# Antibody mutations against a colicin immunity domain-containing protein

A glutamate at the end of a helix stood out in this site, paired with an arginine of the starting antibody Fv and flanked by a short loop and a second helix. It belonged to the target, a colicin immunity domain-containing protein from Natrialbaceae. All structures and mutation effects here were computed, not measured.

Target sequence: MTEQPVLSKYQEMIRGYLEGEISAPEFSLNYLQEFKGETMTMSDNTYDILQDLFRKADAYCEDPELREKTSDGIGEAELRKAAIDASNKLDRRLEEIE

Starting Fv: VH: QVQLVQSGAELKKPGSSVKVSCKASGYTFSIYIMNWVKQAPGQGLEWIGRIFPALDRTHYNQDFKDKATLTVDKSTNTAYMELSSLRSEDTAVYYCARLSYRTLSDWGQGTLVTVSS VL: DIQMTQSPSTLSASVGDRVTITCKASENINDYLSWYQQKPGKAPKLLIYGASNLQTGVPSRFSGSGSGTDFTLTISSLQPDDFATYYCGQHYNLPFTFGQGTKVEVK

Co-folded model of the target and the binder:
């Protein structure tokens, strides 16, 4: 059983965000929806990578005033860093499967 | 605020090279894509290419792939563009510009490169 | 490559005039269209992104509309500060491309 399709799907979503094709709010909502509804089988390592990004996307808040009212709210800079980290880790997973 | 400050004007002879710098401040440099744009005298804007510092990725306009080389120094928050084998048609103002959501939101002041024989 | 065509190339106008500049893409770019203002010796300045979104700090007399292939920049009442060259640029596909520019000058 291969997890390449699930890795490629999330890689493409992350790439679109990082290259400016979708906004941070759009990425956050799309990622949360996709991961919550995920049915494809994946390794624990892949799940952990995607779950780490999920936590950051879930904590993302566009409005600085609302962000300050939550204990774990993050802005776009931290979301971008999390997306970059996930992208690098997913690339490494794809190389390991080859 | 976001600020992009470019190096000063250059006067070069044909066949030489030049390296233009773009020092960034007011944002986290490594996590945003930096673009370079050419404007020849009296002409419009032409996209040269871009570099994503955190991923060490570059993309070039095919017309510039043998002309321009894009690099960064993350420790100094500086992007560089080197132009090689300079010719008269390389005379232009060169801009760095930061990519944000669907646009080039912040521009450097420009660097005039003049190539004369 | 996606070609961007602006019209008119030059426009003579007076303070107070309503100014309309058009930009046509050679293929669908959805709303991945920006408008920039450039004054002589200065860098381009972002006015509008995503076809219709006004950049922070840009006066409300500037507006943008359109999607797909046909886009419009409007200045509702031209001010002395608005005499400049205007460019559209698409950020839908690489290479990024720009219109040839529209110079708005004093009548």

Antibody residues are labelled heavy or light and numbered sequentially along each chain; all others, including that glutamate, E19, are the target's. Each mutant was made from the parent sequence, the best design up to that point.

## 1. Heavy I33W and R50T

Heavy I33 in CDR-H1 lay against E19, and heavy R50 in CDR-H2 formed a salt bridge with it. Predicted binding was greatly reduced, and the mutant could not be placed reliably. Threonine cannot supply the positive charge and tryptophan may have crowded the glutamate, but these effects were not separated.

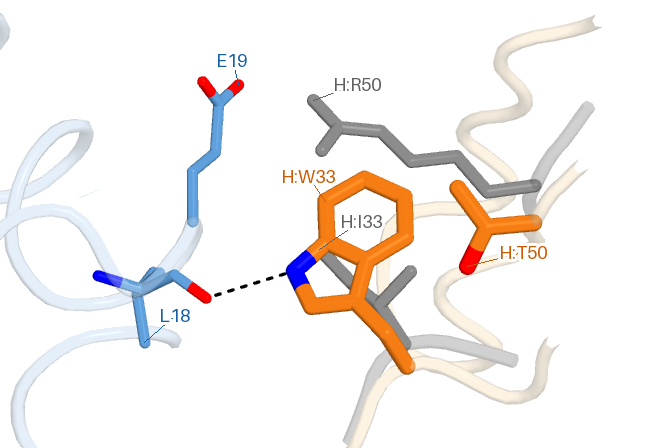
Heavy I33W and R50T near L18 and E19, with old side chains gray, new ones orange and target residues blue. In every panel, a dashed line is a polar contact in that particular model; a bond that most other predictions lack is treated as absent in the text.

## 2. Heavy L55W, R57N and Y101T

In CDR-H2, heavy L55 touched I84 and heavy R57 paired with D91, while heavy Y101 in CDR-H3 covered loop residues I22 and S23. The mutations sharply reduced predicted binding, leaving no dependable pose. Added bulk, lost charge or the missing tyrosine ring could each have contributed.

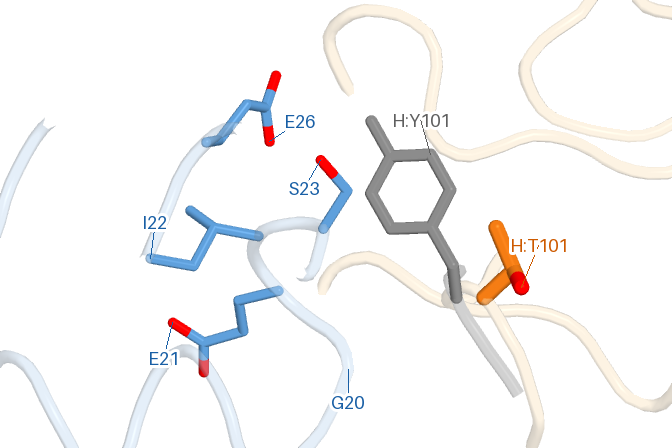
Heavy Y101T, overlaid on the parent pose, near G20, E21, I22, S23 and E26.

## 3. Heavy A54S and R102N

Heavy A54 rested on I84, and heavy R102 hydrogen-bonded to the backbone of G20 and E21. Predicted binding fell steeply, and the docking became uncertain. A hydroxyl may have suited the nonpolar I84 poorly, or asparagine may have been too short to engage the loop.

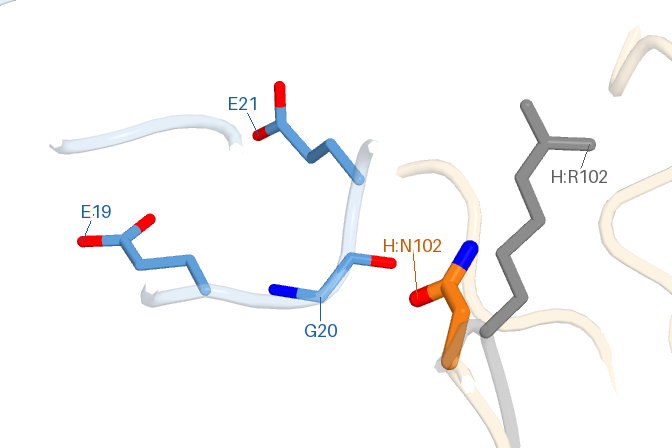
Heavy R102N, overlaid on the parent pose, near E19, G20 and E21.

## 4. Heavy Y101W

The tyrosine over I22 and S23 became tryptophan. This alone greatly reduced predicted binding. No trustworthy pose emerged, but the result suggested that ring size or the tyrosine hydroxyl mattered beyond simple aromatic character.

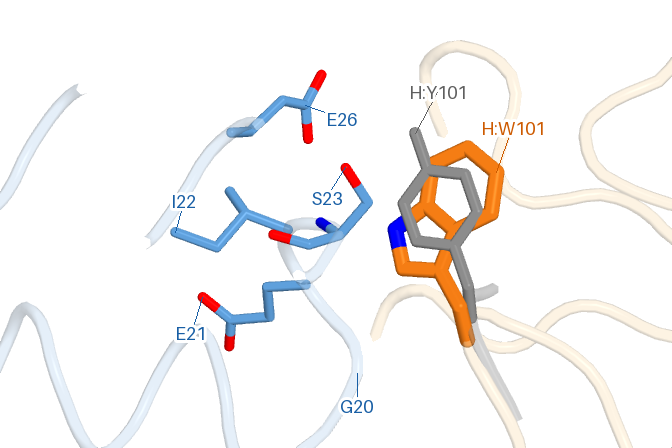
Heavy Y101W near G20, E21, I22, S23 and E26.

## 5. Heavy L55F

The leucine touching I84 was exchanged for phenylalanine. Predicted binding improved, and this mutant became the parent sequence. The ring kept I84 and also reached L18, S87 and N88, so it probably buried more surface across the two helices. In this new parent, heavy R57 paired with E19 instead of D91.

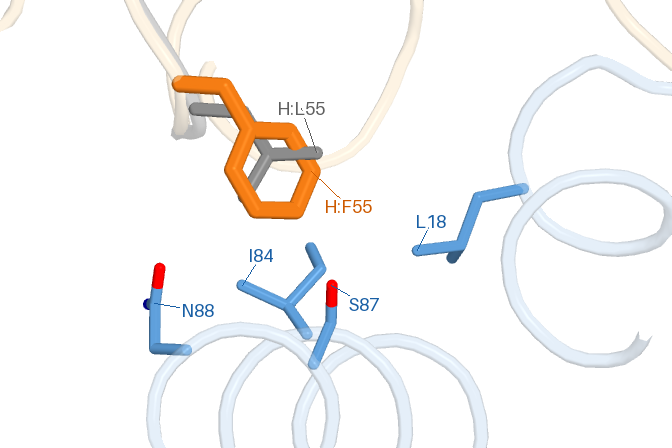
Heavy L55F near L18, I84, S87 and N88.

## 6. Heavy I31N and R50Y

Heavy I31 in CDR-H1 nestled against A77, R80 and I84, with a backbone hydrogen bond to R80; heavy R50 paired with E19. The result was a large reduction in predicted binding, with no reliable placement. A polar amide on the helix and the loss of a salt bridge were both plausible causes.

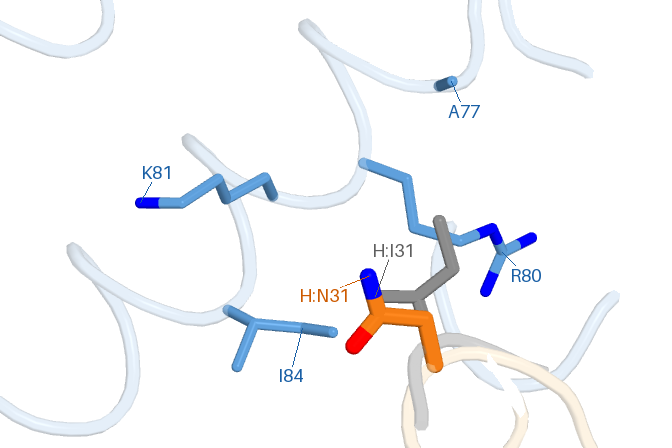
Heavy I31N near A77, R80, K81 and I84.

## 7. Heavy R50S and light Y32F

Heavy R50 countered the charge of E19, while light Y32 in CDR-L1 leaned on E21 and hydrogen-bonded to its backbone. Predicted binding was much reduced, and the contacts could not be resolved. Neither replacement could make its predecessor's polar interaction, so either may have been costly.

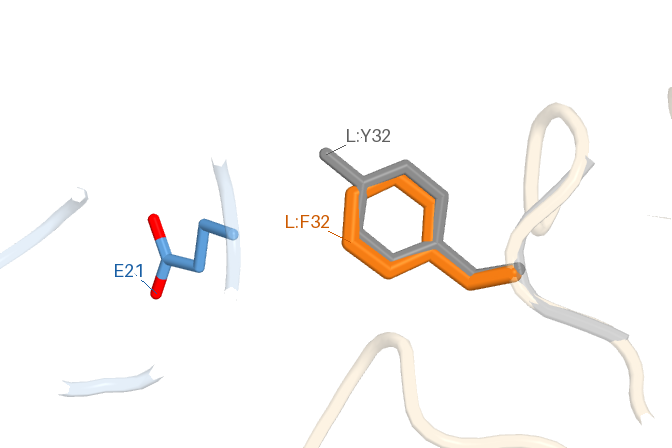
Light Y32F, overlaid on the parent pose, near E21.

## 8. Heavy I31R, F55L and R57Q

Heavy I31 touched A77, R80 and I84, heavy F55 spanned L18, I84, S87 and N88, and heavy R57 paired with E19. Predicted binding dropped far below the parent's, without a credible pose. Besides undoing the phenylalanine gain, the mutant gave up a charge beside E19 and may have introduced repulsion with R80.

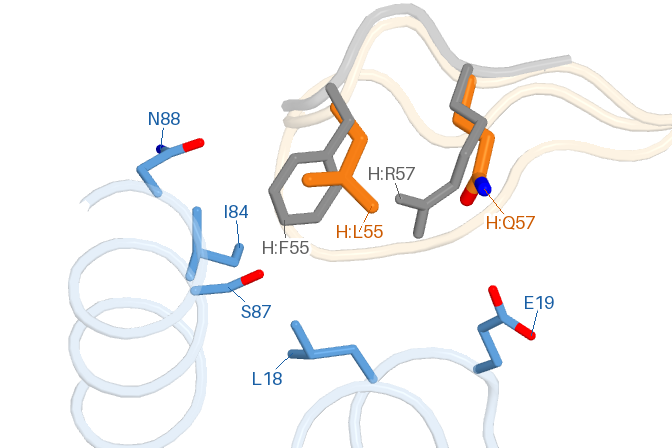
Heavy F55L and R57Q, overlaid on the parent pose, near L18, E19, I84, S87 and N88.

## 9. Heavy F52Y, F55N and Y101L

Heavy F52 and F55 shared the patch around L18 and I84, and heavy Y101 covered I22 and S23. Together the mutations severely reduced predicted binding. The pose was uncertain, although polar groups on a hydrophobic patch and the removal of two rings offered likely explanations.

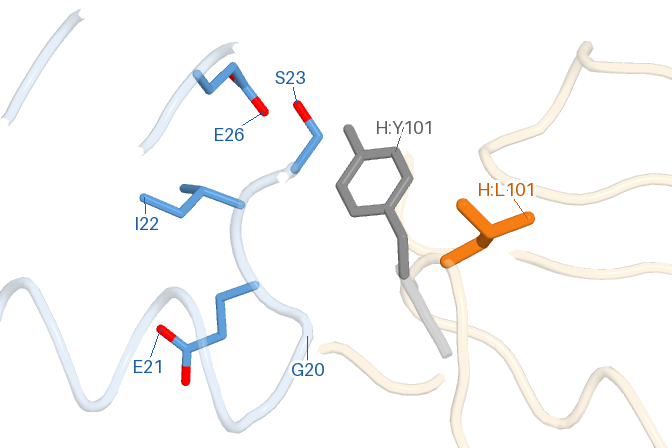
Heavy Y101L, overlaid on the parent pose, near G20, E21, I22, S23 and E26.

## 10. Heavy I31W, Y32F and R57N

Heavy I31 and Y32 both met R80, the former also touching A77 and I84, while heavy R57 bridged to E19. Predicted binding was strongly reduced, and no convincing complex was found. Tryptophan may have crowded the helix, or the lost hydroxyl or charge may have mattered.

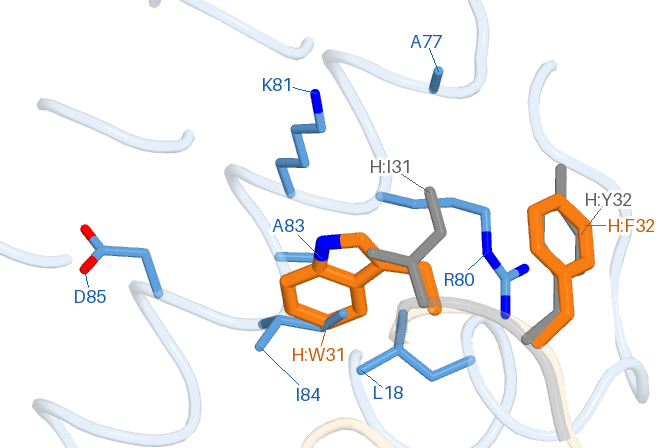
Heavy I31W and Y32F, overlaid on the parent pose, near L18, A77, R80, K81 and I84.

## 11. Heavy S100G and S105A, light D31N

In CDR-H3, heavy S100 only grazed G20; heavy S105 and light D31 had no consistent target contact. This combination improved predicted binding, and all three mutations entered the parent sequence.

The new residues made no additional contacts, but heavy L99 regained a contact with E19 seen in the starting Fv. The CDR-H3 loop may have settled differently, or removing a negative charge may have suited this acidic target. No single mutation could be credited.

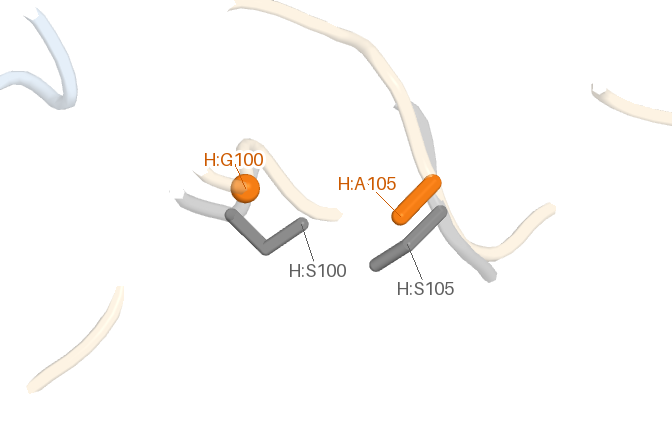
Heavy S100G and S105A, with no target residue close enough to draw.

## 12. Heavy Y32V and Y101S, light Y32V

Heavy Y32 lay against R80, heavy Y101 covered E21 through S23, and light Y32 engaged E21. With all three replaced, predicted binding was greatly reduced and the placement unreliable. The smaller side chains probably could not cover the same surface.

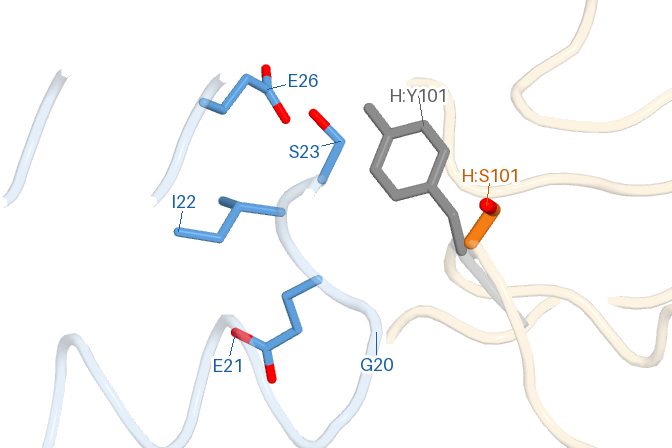
Heavy Y101S, overlaid on the parent pose, near G20, E21, I22, S23 and E26.

## 13. Heavy F55I

Isoleucine replaced the ring spanning L18, I84, S87 and N88. A large reduction in predicted binding followed. Heavy I55 merely brushed N88, suggesting that hydrophobicity was insufficient without the reach and flat shape of phenylalanine.

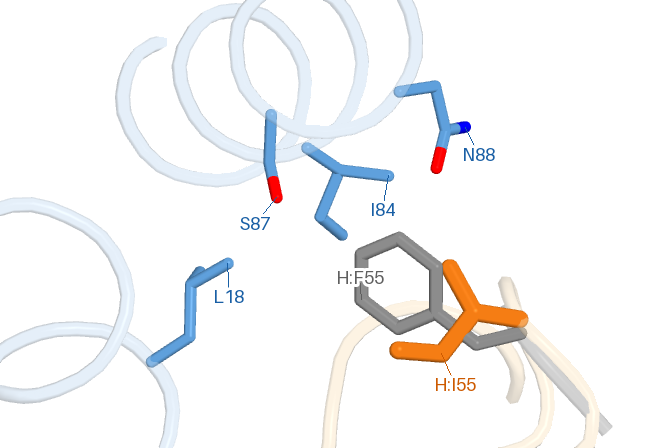
Heavy F55I near L18, I84, S87 and N88.

## 14. Heavy I31Y, Y32E and R50H

Heavy I31 touched A77, R80, K81 and I84, heavy Y32 met R80, and heavy R50 paired with E19. Predicted binding was sharply reduced.

Heavy Y31 kept the backbone hydrogen bond to R80 but packed only against K81 and I84. Heavy E32 gained a salt bridge to R80, whereas heavy H50 had no lasting contact. Packing also disappeared between heavy F55 and N88, heavy L99 and E19, and light Y32 and E21. The new salt bridge apparently could not offset the combined losses.

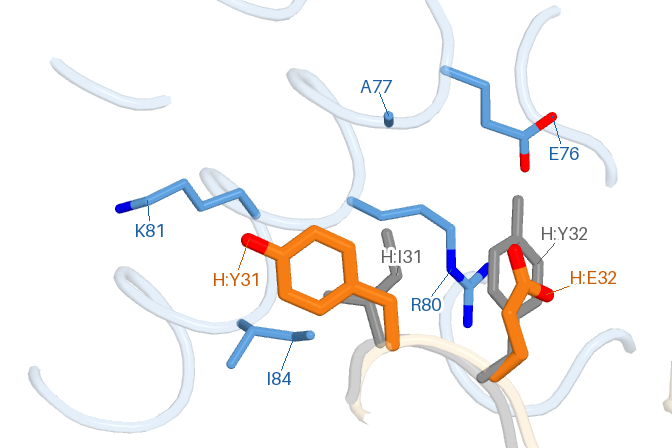
Heavy I31Y and Y32E near E76, A77, R80, K81 and I84.

## 15. Heavy T103V and light H91F

Neither heavy T103 in CDR-H3 nor light H91 in CDR-L3 consistently touched the target. Predicted binding was improved, and both mutations were carried forward.

The replacements also stayed off the target. Elsewhere, heavy T28 gained packing against K81 and heavy R102 against E21, while heavy F55 lost N88, heavy L99 lost E19, and light Y32 lost its hydrogen bond to E21. These exchanges did not clearly explain the gain; the more hydrophobic residues may have supported the loops from within.

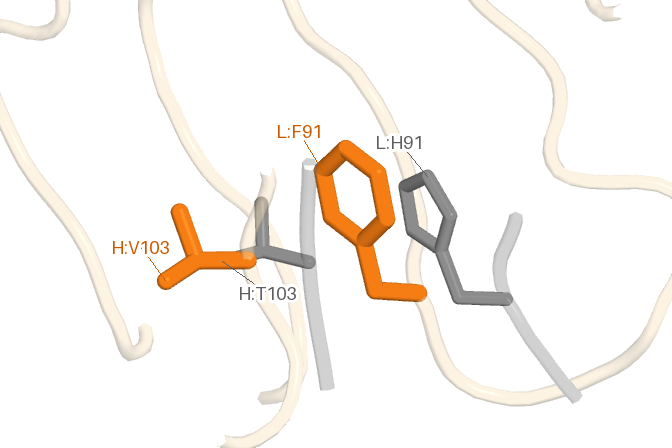
Heavy T103V and light H91F, with no target residue close enough to draw.

## 16. Heavy F55A

The ring on L18, I84 and S87 was trimmed to a methyl group, and predicted binding was greatly reduced. Heavy A55 made no persistent contact, presumably because it fell short of the patch.

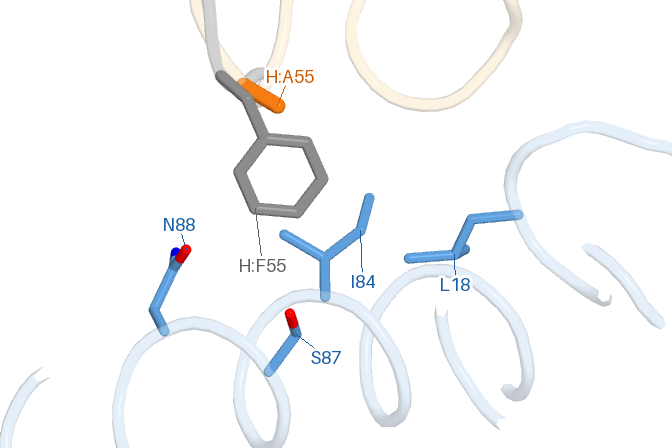
Heavy F55A near L18, I84, S87 and N88.

## What the predictions favored

Mutant 15 was best overall, with predicted binding greatly improved over the start and a confidently modelled interface. It carried heavy L55F, S100G, T103V and S105A, plus light D31N and H91F.

Final Fv: VH: QVQLVQSGAELKKPGSSVKVSCKASGYTFSIYIMNWVKQAPGQGLEWIGRIFPAFDRTHYNQDFKDKATLTVDKSTNTAYMELSSLRSEDTAVYYCARLGYRVLADWGQGTLVTVSS VL: DIQMTQSPSTLSASVGDRVTITCKASENINNYLSWYQQKPGKAPKLLIYGASNLQTGVPSRFSGSGSGTDFTLTISSLQPDDFATYYCGQFYNLPFTFGQGTKVEVK

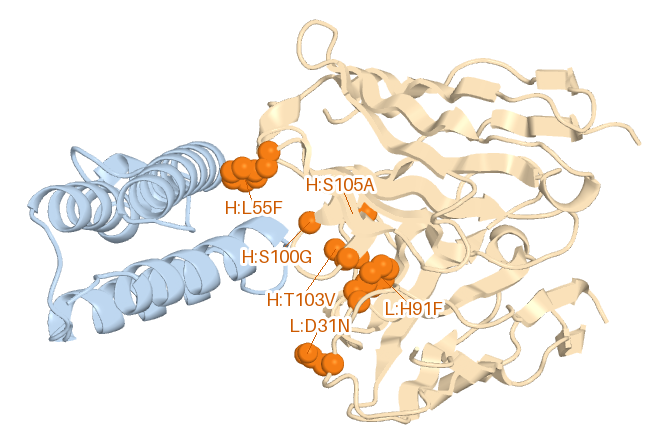
The final complex, with the target pale blue, the binder pale orange and side chains that differ from the start as orange spheres.

The heavy chain carried the final interface. Single mutations gave the clearest preferences: phenylalanine over leucine, isoleucine or alanine at heavy 55, facing L18 and I84, and tyrosine over tryptophan at heavy 101, facing E21 through S23.

Combined mutations gave more tentative support to arginines at heavy 50 and 57 for E19, nonpolar side chains like heavy I31, I33, F52 and A54 along the helices, heavy Y32 against R80, and heavy R102 along the loop backbone. The predictions favored keeping these contacts while adjusting nearby residues that scarcely met the target. They disfavored combinations that removed positive charge beside E19, put polar groups on the I84 patch, or shrank the contacting rings.